An antibody Fv against a PIN domain-containing protein

The starting design was an antibody Fv that sat against a helix and the preceding loop of a PIN domain-containing protein from Actinomycetes, with VH making most of the contacts. Every structure and binding outcome described here was computed rather than measured.

Target sequence: MQVYVDGSSLRRYLVDVPGAAEWRAWAATHETSFVTSPLGLMEFHRAADGLDAARRTRAFEVRETIAVRRFSDQAIRTAAMALTVLSPFGALHLGVASSDPEISTLATYDKLLARVAAIYGLTVVSPGSVDGWWER

Starting design: VH: EVQLVQSGAEVKKPGSSVKVSCKASGYNFTRSYVHWVRQAPGQGLEWIGEINSESDKTKYNQKFKDRATLTVDKSTSTAYMELSSLRSEDTAVYYCARIGTKDGIGGFAVWGQGTLVTVSS VL: DIQMTQSPSSVSASVGDRVTITCKASQSISSYYAWYQQKPGKSPKLLIYKANNLQSGVPSRFSDSGSGTDFTLTISSLQPEDFATYFCQQLSSNTITFGGGTKVEIK

The predicted pose of the binder on its target:
């Protein structure tokens, strides 16, 4: 089963924000199951922009290891339904993650996306955070 | 294996230009950076600049900004460094290099063999 | 630009000696620095990156220490193949800079 990783998770490869050390440790043993979308890649490279040369190079290397799911019609329809609650980017992440039957898990540090993904029946992971942190 | 292979030595007159090539193999060239560094005889290393092989975006050491031009040819996996208005102090070995350790975090793990550029009248 | 001041410029040493090379940055560079070895007529070779991460194939007699602005490369027991010039490098800023080099010579 695969893990969908959003931009908030991907940026933790590069920047030292809360959960980054825990993300890197957890990702080292799970990244063969990671998938993202063109949106996740765009957010990731945006986060790399303006960083030092080593971190910009690291972003390319991470990109080589992660499979990319394109936006299907179903993913877009699900995103449209979620726009009443999620931002457009959050809705698109949810749409991709929930429309692929091989994806059982969403990795995110976005509270609202985590909450809605759990409602949609995805397992939510945020290494370094307590289970269910998005409830409060 | 990752390799960077550079063009051969050149002898140039002051005021002219030189274009050094760096052919890459063994990795995804279009999703990487190429760095250029020079070393004058008996001297230390001096970074010239970098180019993003995907976007063609460049960054230059301010010392070289007005005279150096970095380009790539994605179809041949080749990077180029052109230095114009050559002076005798531009006599140096010119290297291409990449950051490419196991984790992608680090220094220049792969270097070209170097290209001697001699500027003399 | 972050300047890297490397010392000494040369050192004479014998096989088995402990050799220490110092690099000082003009401002804090955290852990984003590297050490290189260069032999005459050859390209530089990466030894250590991001504080005590030895590049693959580099012997454990090479180590580094330091923080902020002051960094030290140590060769614990010098071997014949270690006679070379050594450079430090910072990668913390938009302009990458190197130390001036330290030539380790046979006494």
């Amino acid at each position: 089963m695969q893990v969908y990783v959003d931009g908030s998770s991907l940026r933790r490869y590069l920047v030292d924000v809360p959960g980054a050390a825990e993300w890197r440790a957890w990702a080292a043993t799970h990244e063969t199951s990671f998938v993202t979308s063109p949106l996740g890649l765009m957010e990731f490279h945006r986060a790399a922009d303006g960083l030092d040369a080593a971190r910009r190079t690291r972003a390319f290397e991470v990109r080589e290891t992660i499979a990319v799911r394109r936006f299907s019609d179903q993913a877009i329809r699900t995103a449209a339904m979620a726009l009443t609650v999620l931002s457009p980017f959050g809705a698109l992440h949810l749409g991709v993650a929930s429309s692929d039957p091989e994806i059982s898990t969403l990795a995110t540090y976005d509270k609202l996306l985590a909450r809605v993904a759990a409602i949609y029946g995805l397992t939510v992971v945020s290494p370094g955070s307590v289970d269910g942190w998005w409830e409060r | 294996e990752v390799q960077l292979v550079q063009s051969g030595a050149e002898v140039k007159k002051p005021g002219s230009s030189v274009k050094v090539s760096c052919k890459a193999s063994g990795y995804n060239f279009t999703r990487s950076y190429v760095h250029w560094v020079r070393q004058a005889p008996g001297q230390g290393l001096e970074w010239i600049g970098e180019i993003n092989s995907e976007s063609d975006k460049t960054k230059y050491n301010q010392k070289f900004k007005d005279r150096a031009t970095l380009t790539v040819d994605k179809s041949t996996s080749t990077a180029y460094m052109e230095l114009s208005s050559l002076r005798s102090e531009d006599t140096a070995v010119y290297y291409c290099a990449r950051i490419g350790t196991k984790d992608g975090i680090g220094g220049f793990a792969v270097w070209g063999q170097g290209t001697l550029v001699t500027v003399s009248s | 630009d972050i300047q890297m001041t490397q010392s000494p410029s040369s050192v004479s040493a014998s096989v088995g000696d402990r050799v220490t090379i110092t690099c000082k940055a003009s401002q804090s560079i955290s852990s984003y620095y590297a050490w290189y070895q260069q032999k005459p007529g050859k390209s530089p070779k990466l030894l250590i990156y991001k504080a005590n991460n030895l590049q693959s194939g580099v012997p454990s007699r090479f180590s580094d220490s330091g923080s902020g602005t002051d960094f030290t490369l140590t060769i614990s027991s010098l071997q014949p193949e270690d006679f070379a010039t050594y450079f430090c490098q910072q990668l913390s800023s938009n302009t990458i800079t190197f130390g001036g080099g330290t030539k380790v010579e046979i006494k």

Numbering runs sequentially along each chain, not by an antibody scheme. Antibody residues are marked VH or VL, and unmarked residues are the target's.

VH Tyr33 lay against Arg56, Thr57 and Phe60, while VH Ile99 covered Ala53, Ala54 and Thr57. Salt bridges joined VH Arg31 to Glu64, VH Glu50 to Arg56, VH Glu54 to Arg63 and VH Lys57 to Asp49. VH Asn28 hydrogen-bonded to Glu64, and VL Tyr32 to Arg55. This design was the first lead.

1. For VH p.Arg31Leu + VH p.Thr101Lys, the model expected binding to fall steeply. In CDR-H1, the arginine had bridged to Glu64 and rested on Phe60 and the like-charged Arg63; in CDR-H3, the threonine had grazed Glu61. The variant could not be placed reliably, so neither change could be singled out.

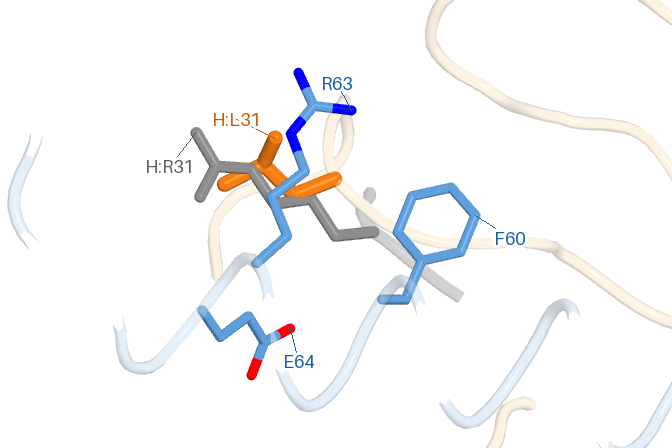
VH p.Arg31Leu, with the old side chain gray, the new one orange, and target Phe60, Arg63 and Glu64 blue. In every panel, a dashed line is a polar contact in that particular model; only those that persist from model to model count as bonds in the text.

2. The VH p.Arg31Gln + VH p.Tyr33Lys + VL p.Leu91Tyr variant was predicted to be a far worse binder than the current lead. No dependable complex emerged. The VL leucine had only brushed Asp52, but replacing the VH tyrosine took a ring off the helix and introduced positive charge near Arg56, plausibly a costly exchange.

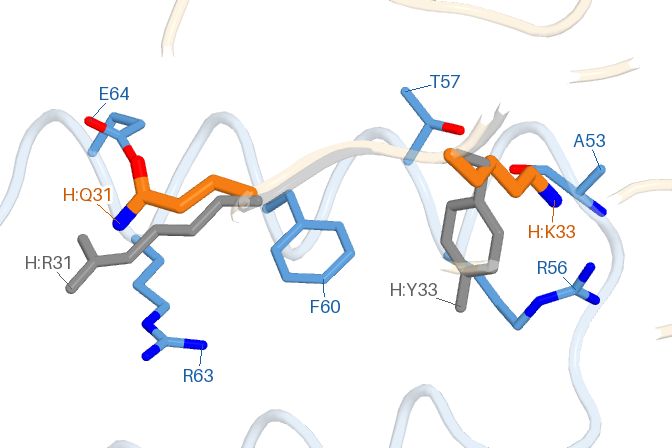
VH p.Arg31Gln + VH p.Tyr33Lys, overlaid on the earlier pose, with target Arg56, Phe60 and Glu64.

3. VH p.Glu54Arg + VH p.Gly104Tyr, set against the current lead, was computed to bind much more weakly. Reversing the CDR-H2 charge may have turned attraction to Arg63 into repulsion. The tyrosine added bulk where glycine had skimmed Ala54, Arg58 and Glu61, but the new contacts were uncertain.

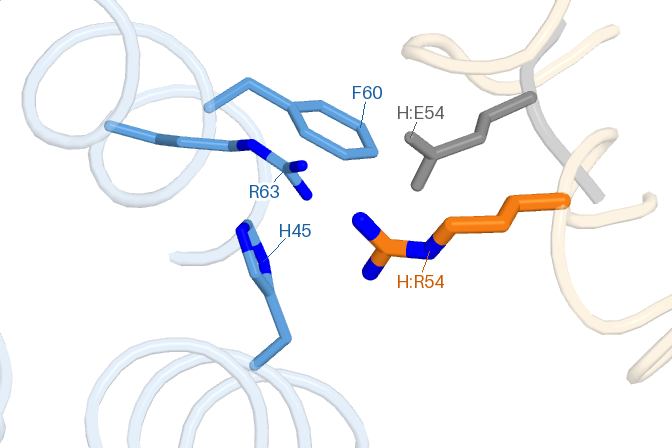
VH p.Glu54Arg with target Phe60 and Arg63.

4. The VH p.Arg31Lys + VH p.Gly104Asp changes hurt predicted binding badly. Lysine kept the charge that had paired with Glu64, while aspartate replaced a flexible glycine near Glu61. Repulsion or loop strain there was conceivable, though no trustworthy structure showed either.

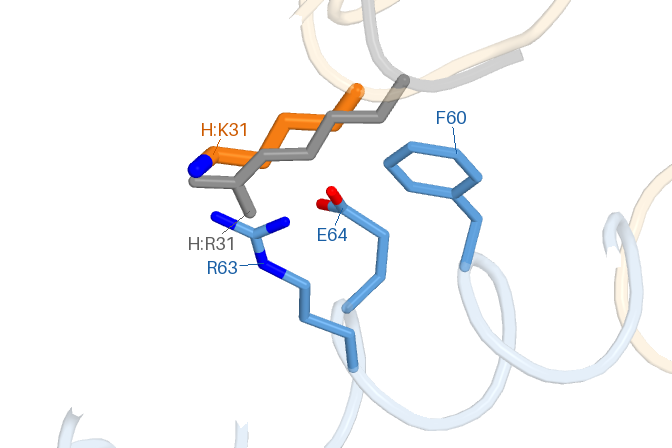
VH p.Arg31Lys with target Phe60, Arg63 and Glu64.

5. With VH p.Ile99Lys + VL p.Tyr32Leu, binding was expected to drop sharply. The complex was poorly defined, but a charged lysine probably suited the small Ala53, Ala54 and Thr57 side chains less well than isoleucine had. Leucine also lacked the hydroxyl and ring of the tyrosine that had engaged Arg55.

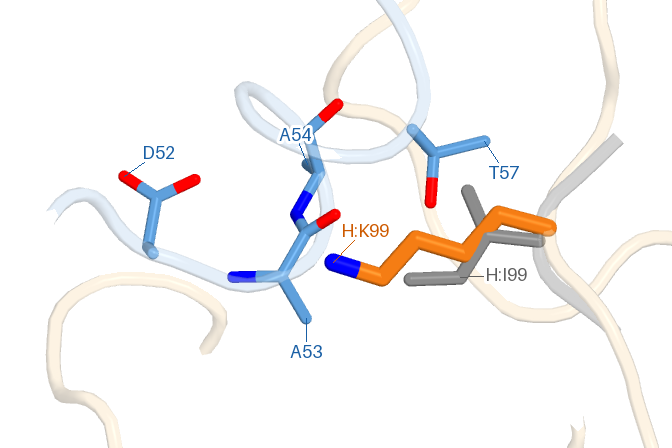
VH p.Ile99Lys, overlaid on the earlier pose, with target Ala53, Ala54 and Thr57.

6. The VH p.Ile99Val + VL p.Ser92Lys variant was modelled as a much poorer binder than the current lead. Valine trimmed one carbon from the side chain covering Ala53 and Ala54, and lysine replaced a serine at the fringe of Asp52. These contacts did not explain so large a loss, and the variant's placement was unreliable.

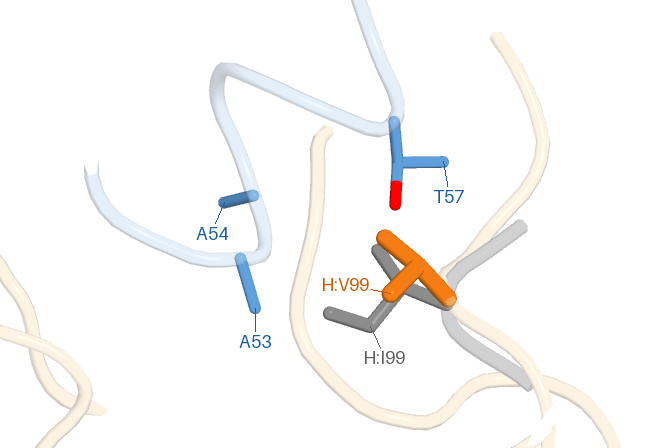
VH p.Ile99Val, overlaid on the earlier pose, with target Ala53, Ala54 and Thr57.

7. VH p.Lys59Gln + VH p.Gly100His + VH p.Gly106Trp, compared with the current lead, gave stronger predicted binding. Glutamine removed a positive charge beside Arg56, and tryptophan lay against Ala54 and Arg55 where glycine had scarcely reached Ala54. Histidine, like its predecessor, only grazed Glu61, but neighbouring VH Thr101 now pressed on Ala54 and Arg58 and gained a backbone hydrogen bond to Glu61. Reduced repulsion or closer packing could have contributed. All three changes were carried forward.

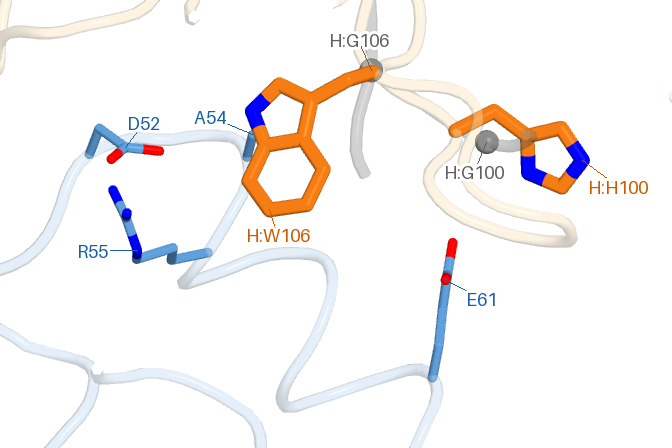
VH p.Gly106Trp + VH p.Gly100His with target Ala54, Arg55 and Glu61.

8. The VH p.Tyr33Lys + VH p.Glu54Trp + VH p.His100Arg changes severely damaged modelled binding. They removed the ring spanning Arg56, Thr57 and Phe60 and the acid paired with Arg63. Any attraction between the new arginine and Glu61 apparently failed to compensate, and no convincing complex formed.

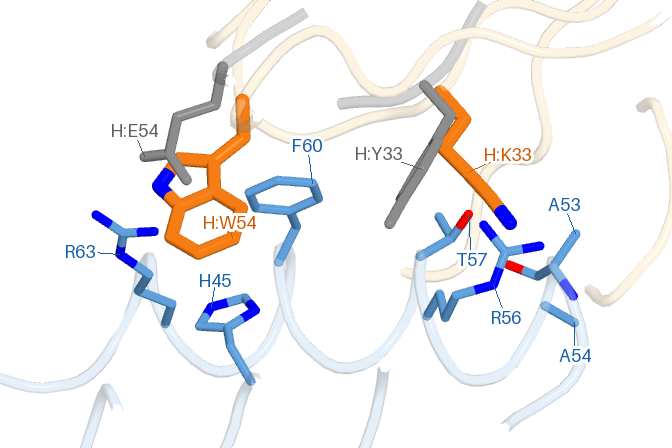
VH p.Tyr33Lys + VH p.Glu54Trp, overlaid on the earlier pose, with target Arg56, Phe60 and Arg63.

9. For VH p.Arg31Trp + VH p.Ser32Trp, the model expected a large fall in binding. The arginine had contacted Phe60 and Glu64, and the serine had just reached Phe60. Adjacent indoles may have crowded CDR-H1, although their positions could not be established.

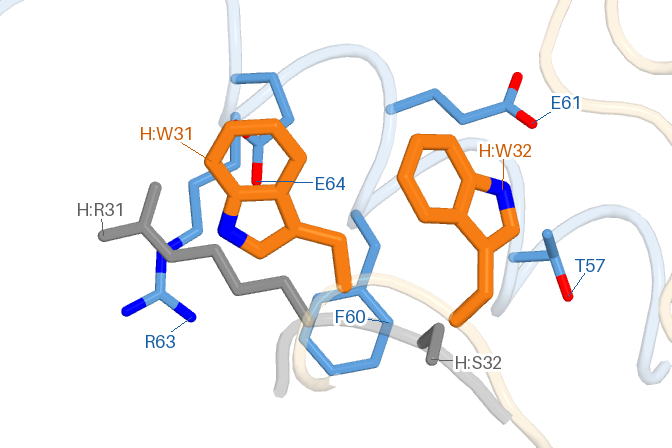
VH p.Arg31Trp + VH p.Ser32Trp, overlaid on the earlier pose, with target Phe60 and Glu64.

10. The VH p.Ser32Met + VH p.Thr101Asp variant was predicted to bind far worse than the current lead. The threonine had nestled against Ala54, Thr57 and Arg58 and hydrogen-bonded to Glu61, which aspartate would probably repel. Without a reliable structure, the larger methionine near Phe60 also remained a suspect.

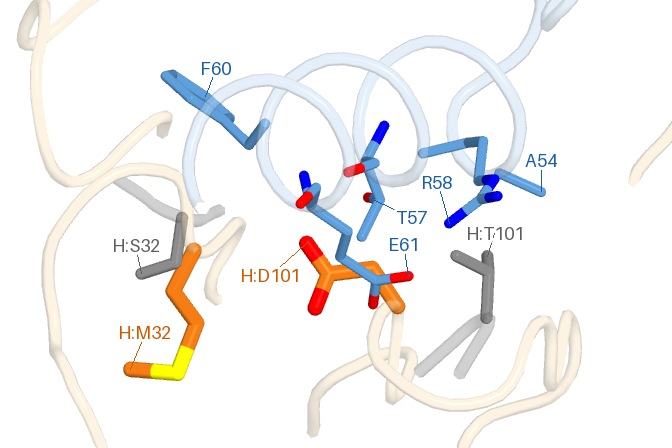
VH p.Thr101Asp + VH p.Ser32Met, overlaid on the earlier pose, with target Arg58, Phe60 and Glu61.

11. VH p.Arg31Thr + VH p.Glu54Tyr + VL p.Tyr32Arg came out much weaker than the current lead in the prediction. The salt-bridge partners of Glu64 and Arg63 went together, and a positive side chain replaced the tyrosine on Arg55. Poorer charge matching was a reasonable guess, but the binding geometry was unresolved.

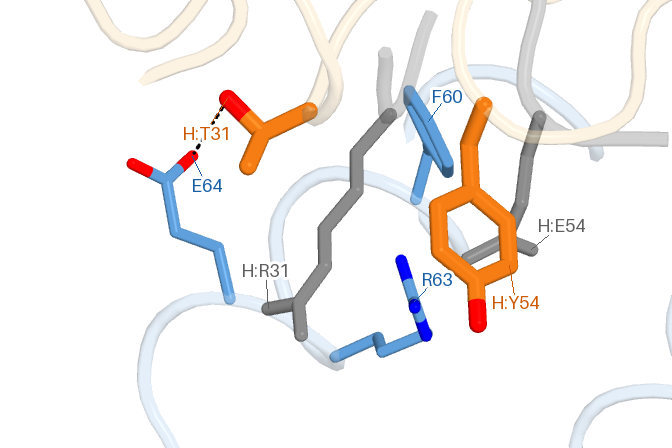
VH p.Arg31Thr + VH p.Glu54Tyr with target Phe60, Arg63 and Glu64.

12. The VH p.Asn28Thr + VH p.Ser32Trp + VH p.Tyr33Trp changes greatly reduced computed binding. The asparagine had hydrogen-bonded to Glu64, and the tyrosine had fitted against Arg56, Thr57 and Phe60. Two tryptophans were perhaps too bulky there, though the model offered no firm arrangement to inspect.

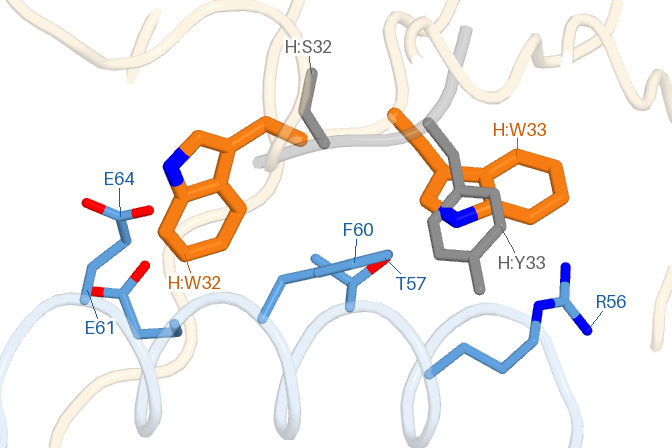
VH p.Tyr33Trp + VH p.Ser32Trp with target Arg56, Thr57 and Phe60.

13. For VH p.Arg31Leu + VL p.Ser93Pro, the model expected binding to rise. Leucine gave up the Glu64 salt bridge but lay against Phe60 and Glu64, with no like charge beside Arg63. In CDR-L3, proline settled on Gly50 and Leu51, whereas serine had merely brushed Asp52. The same leucine had appeared in variant 1, suggesting that the accompanying VH Lys101 or the earlier background caused that loss. Neither change was isolated, and both were kept.

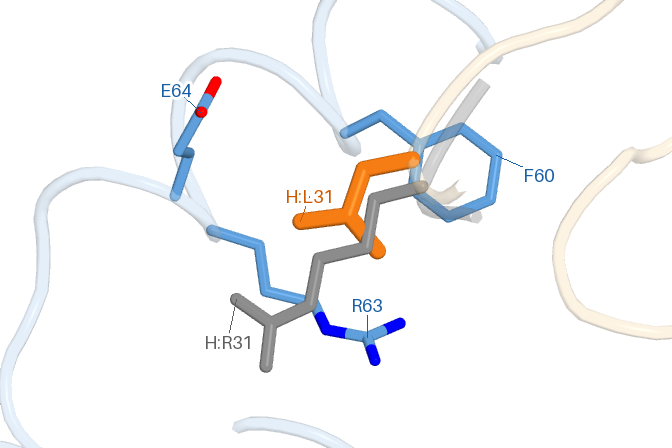
VH p.Arg31Leu with target Phe60, Arg63 and Glu64.

14. The VH p.Asn28Thr + VH p.Leu31Lys + VL p.Leu91Ser variant was modelled as a far worse binder than the current lead. Threonine made no lasting contact where asparagine had hydrogen-bonded to Glu64. Lysine still rested on Phe60 and Glu64, and serine remained as marginal near Asp52 and Ala53 as the VL leucine had been. The lost Glu64 bond was the most visible candidate cause.

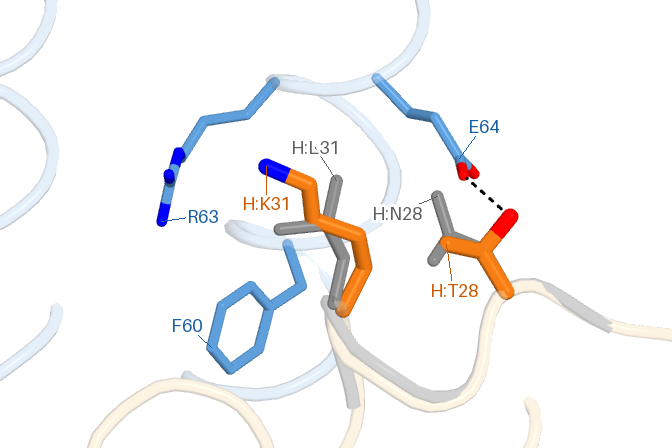
VH p.Leu31Lys + VH p.Asn28Thr with target Phe60, Arg63 and Glu64.

15. VH p.Ser32Glu + VH p.Ile99Asn, relative to the current lead, gave much weaker predicted binding. Polar asparagine probably covered Ala53, Ala54 and Thr57 poorly compared with isoleucine, and glutamate added charge near Phe60. The complex was too uncertain to separate these effects.

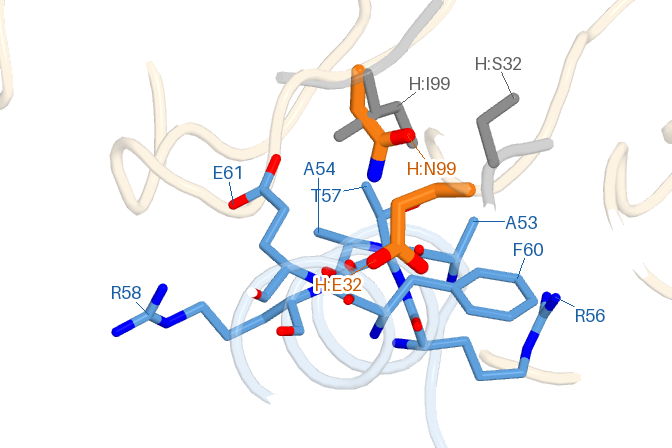
VH p.Ile99Asn + VH p.Ser32Glu, overlaid on the earlier pose, with target Ala53, Ala54, Thr57 and Phe60.

16. The VH p.Trp106Gly + VL p.Tyr32Val changes helped predicted binding and were retained. Both rings had leaned on Arg55, and the tryptophan on Ala54 too. The restored glycine hardly reached Ala54, valine only skimmed Asp52, Ala54 and Arg55, and VL Lys50 now approached the like-charged Arg55. The contacts did not account for the gain.

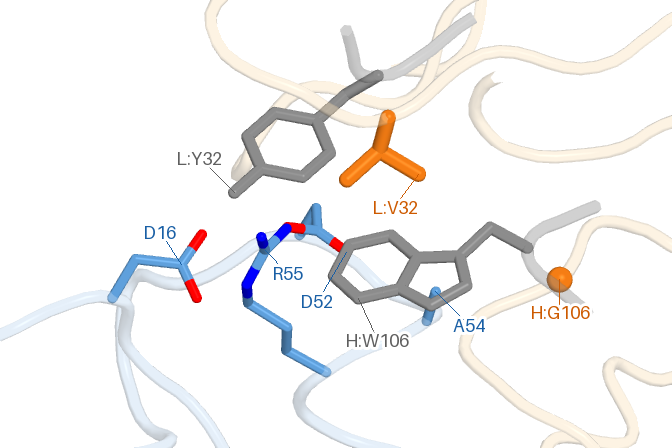
VL p.Tyr32Val + VH p.Trp106Gly with target Asp52, Ala54 and Arg55.

Variant 16 was the best overall, predicted to bind far better than the start. It carried VH p.Arg31Leu + VH p.Lys59Gln + VH p.Gly100His + VL p.Tyr32Val + VL p.Ser93Pro.

Final design: VH: EVQLVQSGAEVKKPGSSVKVSCKASGYNFTLSYVHWVRQAPGQGLEWIGEINSESDKTQYNQKFKDRATLTVDKSTSTAYMELSSLRSEDTAVYYCARIHTKDGIGGFAVWGQGTLVTVSS VL: DIQMTQSPSSVSASVGDRVTITCKASQSISSVYAWYQQKPGKSPKLLIYKANNLQSGVPSRFSDSGSGTDFTLTISSLQPEDFATYFCQQLSPNTITFGGGTKVEIK

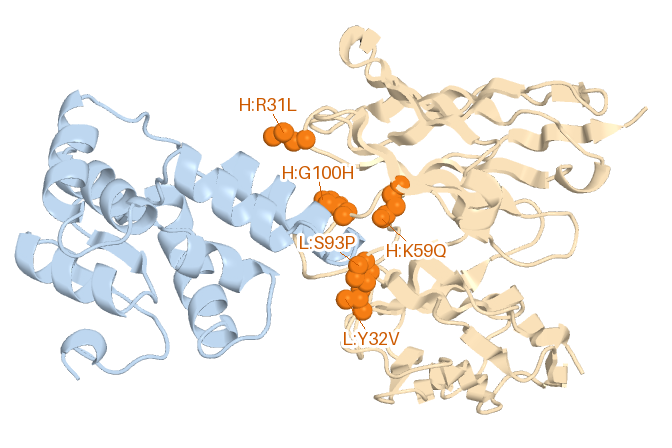
The final complex, with the target pale blue, the antibody pale orange and side chains differing from the start as orange spheres.

The predictions favored a binder that covered the helix with well-fitted side chains: tyrosine at VH 33, isoleucine at VH 99 over the alanines, and leucine at VH 31, which joined VH Asn52 on Phe60. VL Pro93 extended this packing to the target's loop. Neutral hydrogen-bonding residues, VH Asn28 and VH Thr101, met Glu64 and Glu61, while VH Glu50, VH Glu54 and VH Lys57 supplied opposite charges for Arg56, Arg63 and Asp49. Neutral glutamine was kept at VH 59, and the best design needed no ring at VH 106 or VL 32.

The predictions disfavored variants that lost the acid at VH 54, replaced VH Asn28, VH Tyr33 or VH Ile99, put either charge at VH 101, or enlarged VH Ser32 or VH Gly104. Because every variant combined changes, each single-position preference remained an inference.